The starting design is a 73-residue helical minibinder, and its target is a bacterial restriction endonuclease domain-containing protein.

Starting design: SLLSELEYLAKNPAKGKNISKKKLLKAIKRFLKQTGPRHKKLAKKYLKNVKKFSKKDILIAIQIMYLLFKDEQ

Target: MKTDIFRDAIKNRSKIRFYYGLYQWVVEPYYIARDRNGNKVLYAKVSNSNEVKKFDFRKIANIKVFDKYKFSPVIPIIPMAS

Structure prediction before any mutation:
């Protein structure tokens, strides 16, 4: 569900928008991993910012994918960590 | 320390724009060689390709690797 959406967005280099807490975030997704507790997290750069943030899948809501914009393809697309 | 250097670059990406690509490559390569086993595959892939990265992409990779390192601690 969320994993497939984000994995496809990473592969396609699509921006995504979602709610996280009280705010909407537009991000460029780069990598999906699990934290020490086994919870899935998304590492994404905030659009129009130089900052990469960690987003807990459990707190992400109302996902929209923007397929028409592509961000930088230089960093290799990386599968989710085993 | 290496962690302190990486933390500075990760928390100050705008300042990283003023650092030469050569220095940024040295920093990320040192860190990628010290990555723990959970993210070794990612680190190897970045290390293989990092010379091709733009400076912007090196700074993104530095932030990702820092955050992953913090999660392992």
């Amino acid at each position: 569900m969320k994993t497939d959406i984000f994995r496809d967005a990473i592969k396609n280099r699509s921006k995504i928008r979602f709610y996280y807490g009280l705010y909407q975030w537009v991000v460029e997704p780069y990598y999906i991993a699990r934290d020490r507790n086994g919870n899935k997290v998304l590492y994404a750069k905030v659009s129009n910012s130089n900052e990469v943030k960690k987003f807990d899948f459990r707190k992400i809501a109302n996902i929209k994918v923007f397929d028409k914009y592509k961000f930088s393809p230089v960093i290799p697309i990386i599968p989710m960590a085993s | 320390s290496l962690l302190s250097e990486l933390e500075y670059l990760a928390k100050n990406p705008a300042k990283g724009k003023n650092i030469s690509k050569k220095k940024l490559l040295k920093a990320i390569k040192r860190f990628l060689k010290q990555t723990g086993p959970r993210h070794k595959k990612l680190a190897k892939k970045y290390l293989k390709n990092v010379k091709k990265f733009s400076k912007k992409d090196i700074l993104i990779a530095i932030q990702i690797m820092y955050l992953l390192f913090k999660d392992e601690q």

The binder's third helix lies against target Tyr31 and the loop bearing Ile75, Pro76 and Ile78. Its fourth helix crosses the target's strands at Tyr30, Tyr43 and Val52. All structures and binding outcomes here are computed predictions, and none is measured in an experiment. Each variant is compared with the reference, the best design up to that point.

## Position 71

Problem: Binder Asp71, in helix 4, hydrogen-bonds to target Tyr43 and forms a salt bridge with target Lys54. What does Asp71Leu do?

Solution: Computed binding goes down sharply, and the binder has no reliable placement. Leucine can make neither polar interaction, which probably explains the loss.

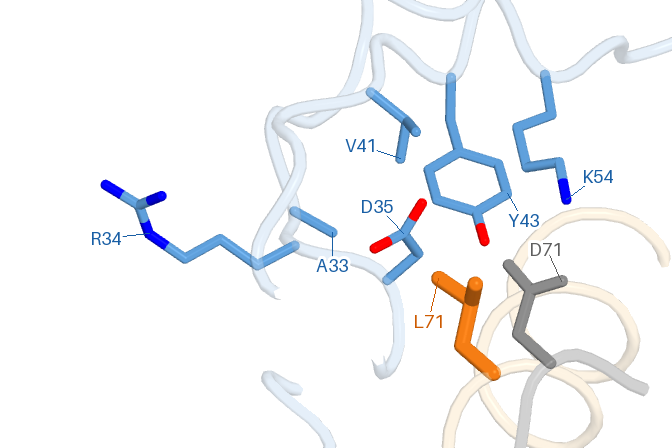
Asp71Leu, with the old side chain gray, the new one orange, and target residues including Tyr43 and Lys54 blue. Dashes in these pictures mark polar contacts in a single prediction; the description keeps to bonds found in a majority of the models.

## Position 53

Problem: Binder Phe53 reaches from a loop to target Val74 and Ile75. How does Phe53Ile fare?

Solution: It is predicted to be advantageous and becomes the reference. Ile53 has no consistent partner in this model, while binder Ile64 gains contact with target Tyr31, so the benefit may be indirect.

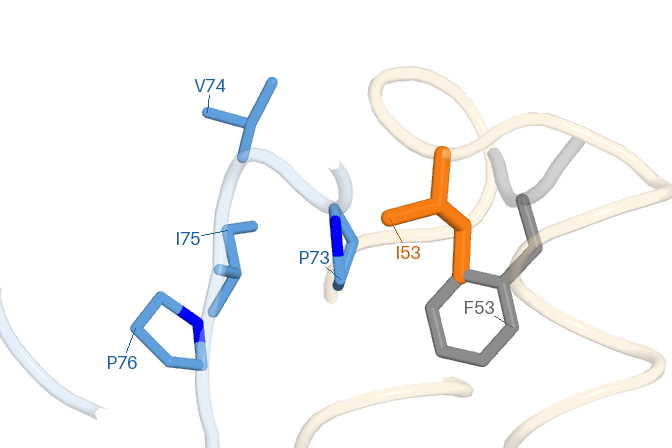
Phe53Ile beside target Val74 and Ile75.

## Position 38

Problem: In the reference, binder Arg38 in helix 3 rests against target Ala81. What follows from Arg38Gln?

Solution: The substitution is predicted to be severely damaging, leaving the binding arrangement uncertain. Arginine's charge or reach may matter in this sequence, though its contact with alanine hardly explains so large a drop.

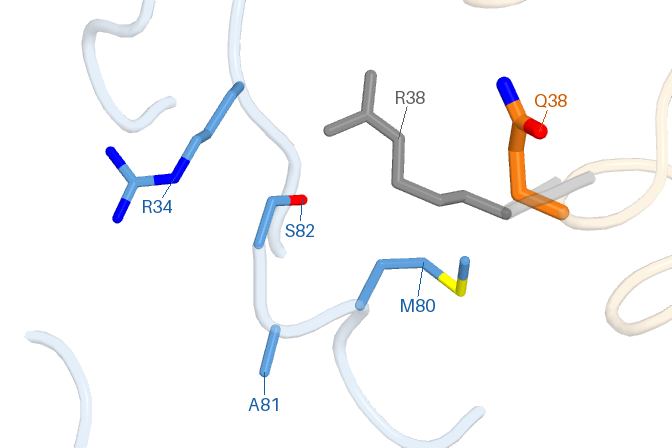
Arg38Gln near target Arg34, Ala81 and Ser82.

## Positions 12 and 38

Problem: Binder Asn12, in helix 1, has no stable target contact, while Arg38 touches target Ala81. What if Asn12Lys accompanies Arg38Gln?

Solution: Computed binding goes up, and both substitutions enter the reference. Gln38 forms a backbone-to-backbone hydrogen bond with target Ser82, and binder Lys45 gains target Ile78. Since Arg38Gln alone fares badly, Lys12 makes the difference, despite having no steady partner. It might compensate by restoring the binder's net charge.

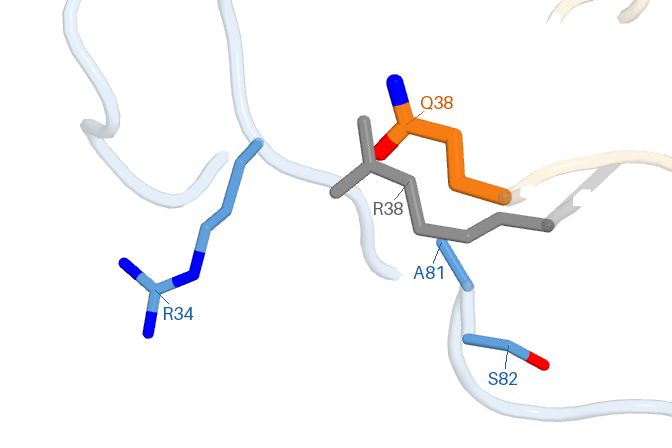
Arg38Gln with target Arg34, Ala81 and Ser82.

## Positions 17 and 64

Problem: Binder Lys17 sits in a loop without a regular target partner, whereas Ile64 nestles among target Tyr30, Tyr43 and Val52. What comes of Lys17Thr with Ile64Trp?

Solution: Computed binding falls steeply, and no dependable pose emerges. Tryptophan plausibly overcrowds the middle of the interface, but the two effects cannot be separated.

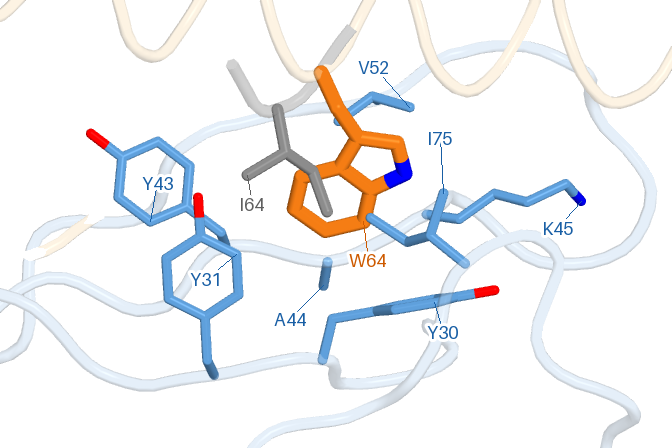
Ile64Trp among target Tyr30, Tyr43 and Val52.

## Positions 63 and 72

Problem: Binder Gln63 hydrogen-bonds to the backbone of target Asn50 and Val52 and leans on the latter. Binder Glu72 grazes target Arg36. How do Gln63His and Glu72Asp compare?

Solution: The pair is predicted to be tolerated, and the reference stays. In a shifted pose, His63 keeps the Val52 packing without the hydrogen bonds, Asp72 still grazes Arg36, and the backbone of binder Gln38 bonds to target Tyr31. The lost bonds appear replaceable.

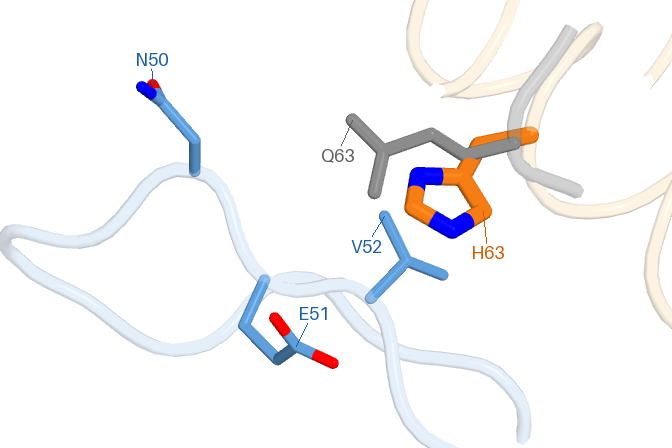
Gln63His beside target Asn50, Glu51 and Val52.

## Position 63

Problem: Gln63Gly removes the binder side chain that meets target Asn50 and Val52. What is the effect?

Solution: Computed binding goes down. Glycine scarcely reaches Val52 and binder Ile64 loses target Tyr43, although binder Leu42 and Leu67 pick up target Ile78 and Lys53, respectively. Given the histidine result, lost packing or glycine's poor helix propensity is a likelier cause than the missing hydrogen bonds.

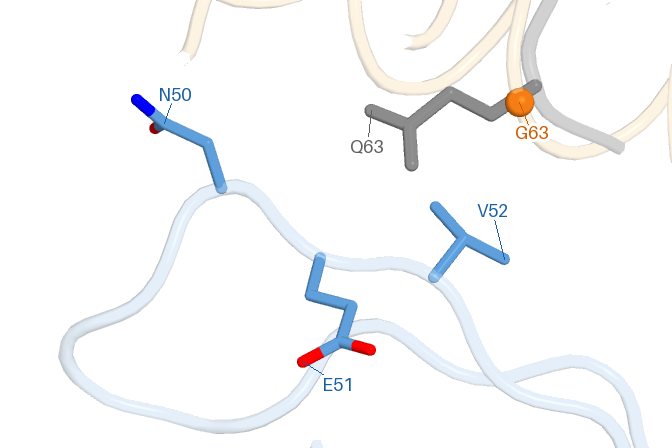
Gln63Gly beside target Asn50, Glu51 and Val52.

## Positions 45 and 63

Problem: Binder Lys45 lies against target Pro76 and Ile78, and binder Gln63 engages target Asn50 and Val52. What do Lys45Ile and Gln63Lys do together?

Solution: Computed binding holds about level, and neither is kept. Ile45 retains Ile78, and Lys63 retains Val52. Both sites seem to accept different side chains that offer some hydrocarbon surface.

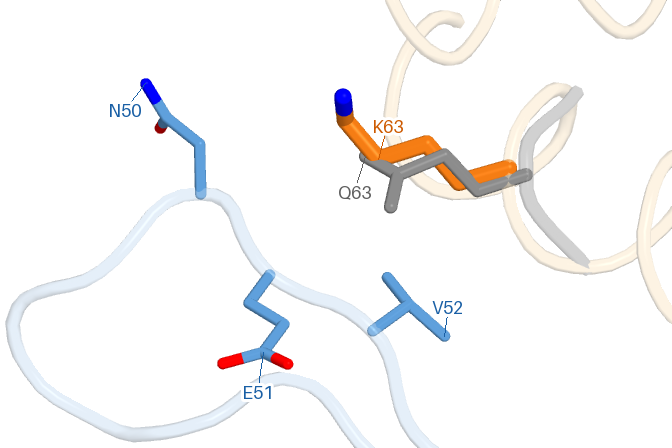
Gln63Lys beside target Asn50, Glu51 and Val52.

## Position 52

Problem: Binder Lys52, at the end of helix 3, only brushes target Ile75. What happens when Lys52Glu reverses its charge?

Solution: The reversal is predicted to be highly damaging. Glu52 actually sits more closely against Ile75, so the contacts do not explain it. Altered electrostatics, or an acid poorly suited to a helix's C-terminal end, could contribute.

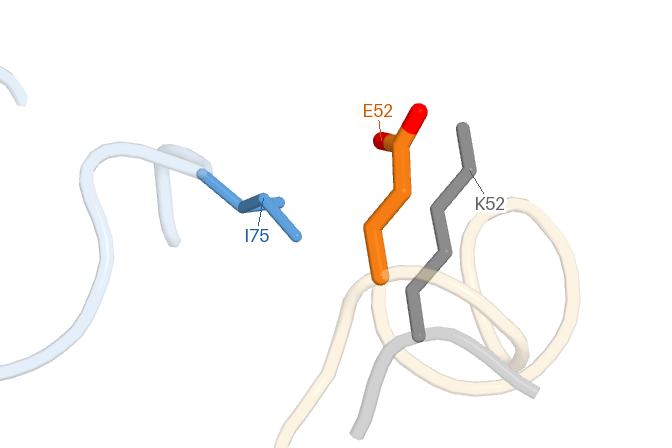
Lys52Glu next to target Ile75.

## Position 57

Problem: Binder Asp57, early in helix 4, touches target Val74. How does Asp57Gln fare?

Solution: It is predicted to be tolerated, without displacing the reference. Gln57 keeps Val74. Binder Tyr46 and Leu67 gain target Ile75 and Lys53, respectively, while binder Ile64 loses target Tyr43. A negative charge seems unnecessary here.

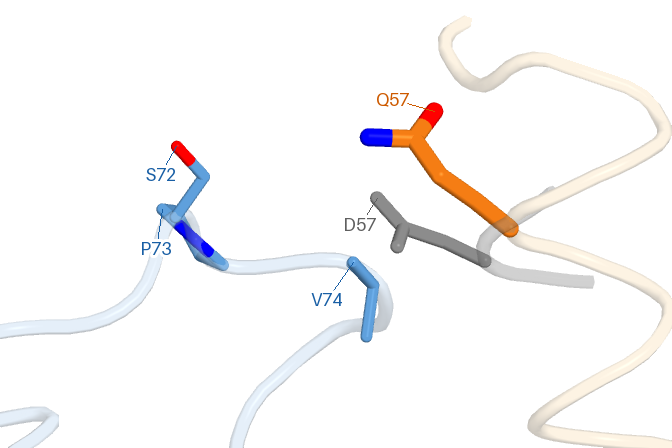
Asp57Gln near target Ser72, Pro73 and Val74.

## Positions 42 and 57

Problem: Binder Leu42 rests on target Tyr31, and binder Asp57 on target Val74. What results from Leu42Val with Asp57Trp?

Solution: Computed binding drops a long way. The binder shifts, with Val42 meeting target Ile78 and Trp57 covering target Ser72, Pro73 and Ile75. Other contacts form, but binder His39 loses its hydrogen bond and packing with Tyr31. Disengaging that tyrosine may be the cost, and either substitution could be responsible.

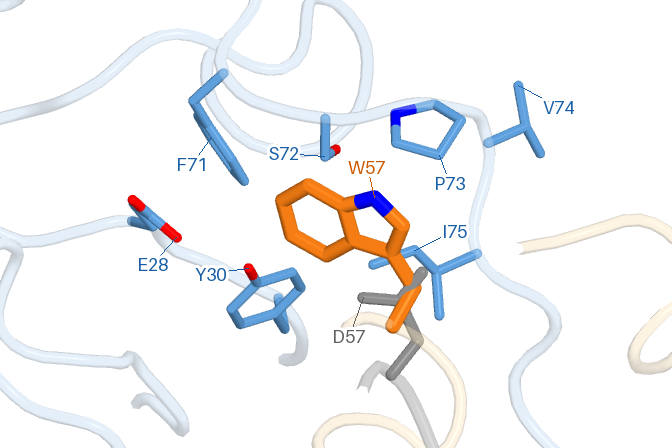
Asp57Trp with target Ser72, Pro73, Val74 and Ile75.

## Position 68

Problem: Binder Leu68, in helix 4, sits against target Tyr31 and Tyr43. What does Leu68Met change?

Solution: It is predicted to be strongly damaging. Methionine reaches both tyrosines, but binder His39 no longer packs against Tyr31. A flexible, unbranched chain may support this aromatic patch less well than a compact, branched one.

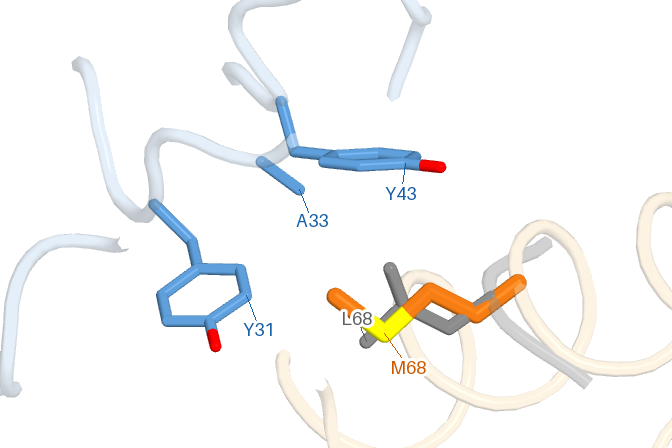
Leu68Met beside target Tyr31, Ala33 and Tyr43.

## Positions 41 and 73

Problem: Binder Lys41 skims target Ile78 and Ser82, and the backbone of binder Gln73 hydrogen-bonds to target Arg36. What about Lys41His with Gln73Trp?

Solution: Computed binding goes down markedly. His41 settles on Ile78, but Trp73 keeps only a glancing contact with Arg36, and binder Ile64 loses target Tyr43. A disturbed binder tail is one possible cause, though neither substitution is tested alone.

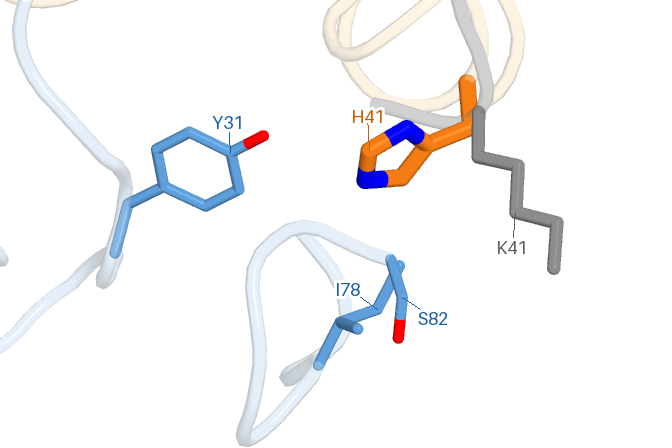
Lys41His near target Tyr31, Ile78 and Ser82.

## Positions 67 and 72

Problem: Binder Leu67 contacts target Tyr43 and Val52, while binder Glu72 lightly touches target Arg36. How do Leu67Phe and Glu72Leu fare?

Solution: Together they are predicted to be very damaging. The pose changes: Phe67 keeps Tyr43 and bonds through its backbone to target Tyr31, and Leu72 brushes target Met80. Despite new contacts elsewhere, binder His39 and Leu42 both leave Tyr31. The larger ring may force this rearrangement, but Glu72Leu could also contribute.

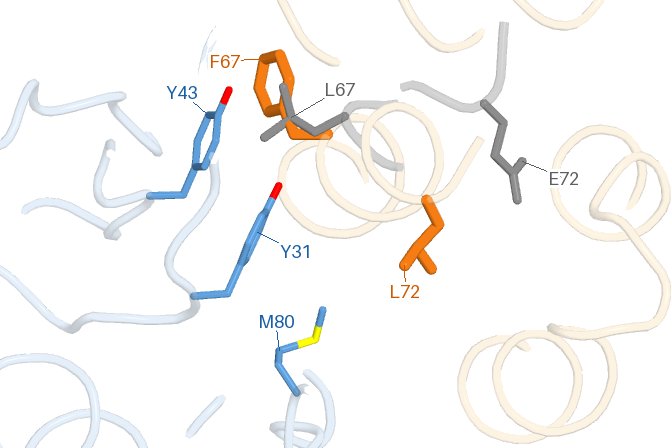
Leu67Phe and Glu72Leu near target Tyr31, Tyr43 and Met80, with the old binder laid onto the new pose.

## Position 45

Problem: Binder Lys45 stretches along target Pro76 and Ile78. What does shortening it through Lys45Val do?

Solution: Computed binding is essentially unchanged, and the reference stands. Valine just reaches target Ile75, while the backbone of binder Gln38 bonds to target Tyr31 and binder Asp57 meets target Pro73. The lysine's packing appears dispensable, or is offset by these gains.

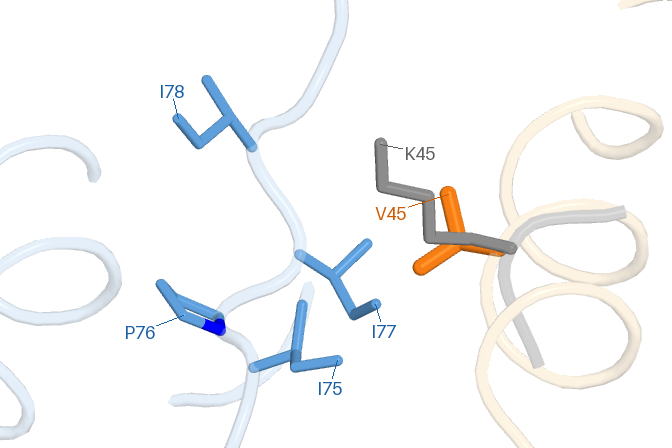
Lys45Val along target Ile75, Pro76 and Ile78.

## Position 68

Problem: Leu68Tyr puts an aromatic ring where the binder's leucine meets target Tyr31 and Tyr43. What follows?

Solution: Computed binding goes down greatly. Tyr68 contacts target Ala33 and Tyr43 but not Tyr31, and binder Asp71 loses its backbone hydrogen bond to target Arg36. The ring probably fits poorly in the leucine's space.

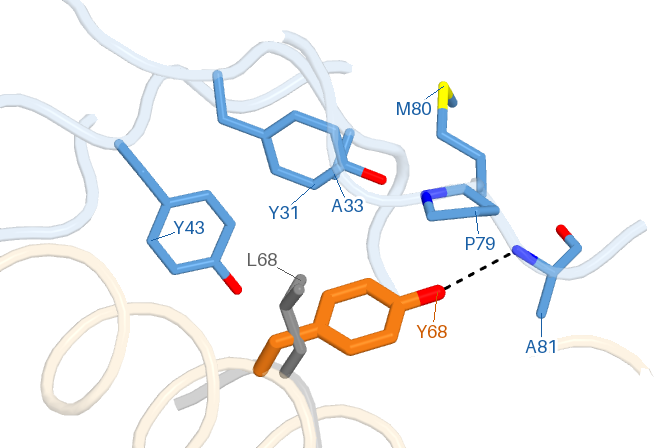
Leu68Tyr among target Tyr31, Ala33 and Tyr43.

## Position 68

Problem: Leu68Phe replaces the same binder leucine, against target Tyr31 and Tyr43, with a ring lacking the hydroxyl. How does it do?

Solution: It too is predicted to be severely damaging, and the binder cannot be placed with confidence. This suggests that ring size or shape, more than the hydroxyl, is the difficulty.

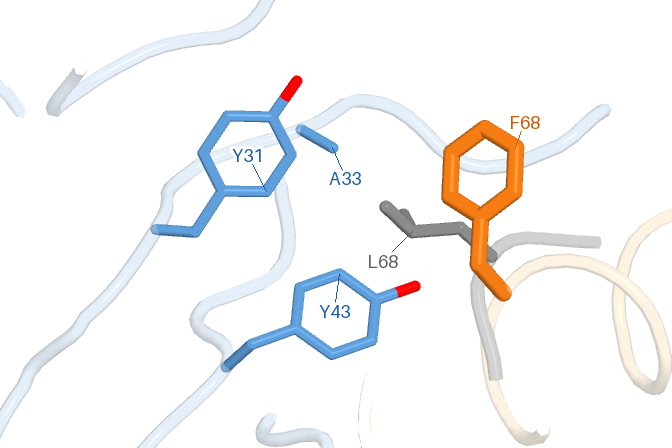
Leu68Phe near target Tyr31, Ala33 and Tyr43, with the variant laid onto the earlier design's pose.

## Positions 53 and 68

Problem: In the current reference, binder Ile53 touches target Val74, and binder Leu68 meets target Tyr31 and Tyr43. What happens with Ile53Phe and Leu68Ile?

Solution: The pair is predicted to be advantageous and becomes the reference. Phe53 lies against target Ile75, Ile68 holds both tyrosines, and binder Leu67 gains target Lys53. Isoleucine may preserve a compact, branched fit at 68. Although phenylalanine at 53 ranks lower in the starting background, neither substitution is isolated in this one.

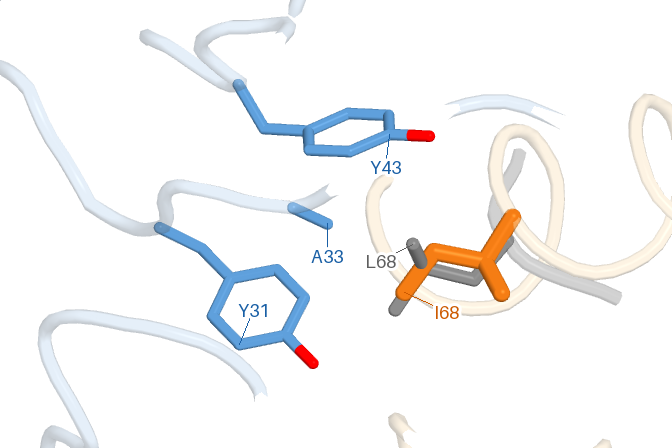
Leu68Ile beside target Tyr31, Ala33 and Tyr43.

## What the predictions favor

That variant is the best overall, with a confidently modelled interface and computed binding far above the start. Position 53 returns to phenylalanine, leaving Asn12Lys, Arg38Gln and Leu68Ile as the net substitutions.

Final design: SLLSELEYLAKKPAKGKNISKKKLLKAIKRFLKQTGPQHKKLAKKYLKNVKKFSKKDILIAIQIMYLIFKDEQ

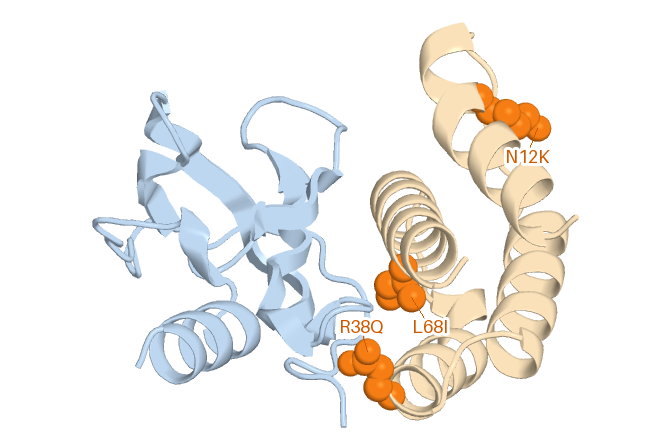
The final complex, with the target pale blue, the binder pale orange, and side chains that differ from the start as orange spheres.

The predictions favor branched aliphatic side chains at binder positions 60, 64, 67 and 68, covering target Tyr30, Tyr31, Tyr43 and Val52. Binder His39 and Leu42 also hold Tyr31, and variants that lose those contacts fare poorly. Beside this core, the models favor binder Asp71 paired with target Lys54, and hydrophobic contact from binder Tyr46 and Phe53 to target Ile75.

Binder positions 45, 57 and 63 allow more variety, though 63 seems to need a side chain that reaches target Val52. Lysine is preferred to glutamate at binder position 52, and Gln38 is favored only alongside Lys12. The predictions argue against methionine or aromatic rings at binder position 68, glycine at 63 and leucine at 71. Large rings at 57, 64, 67 and 73 also warrant caution, although that evidence comes only from paired substitutions.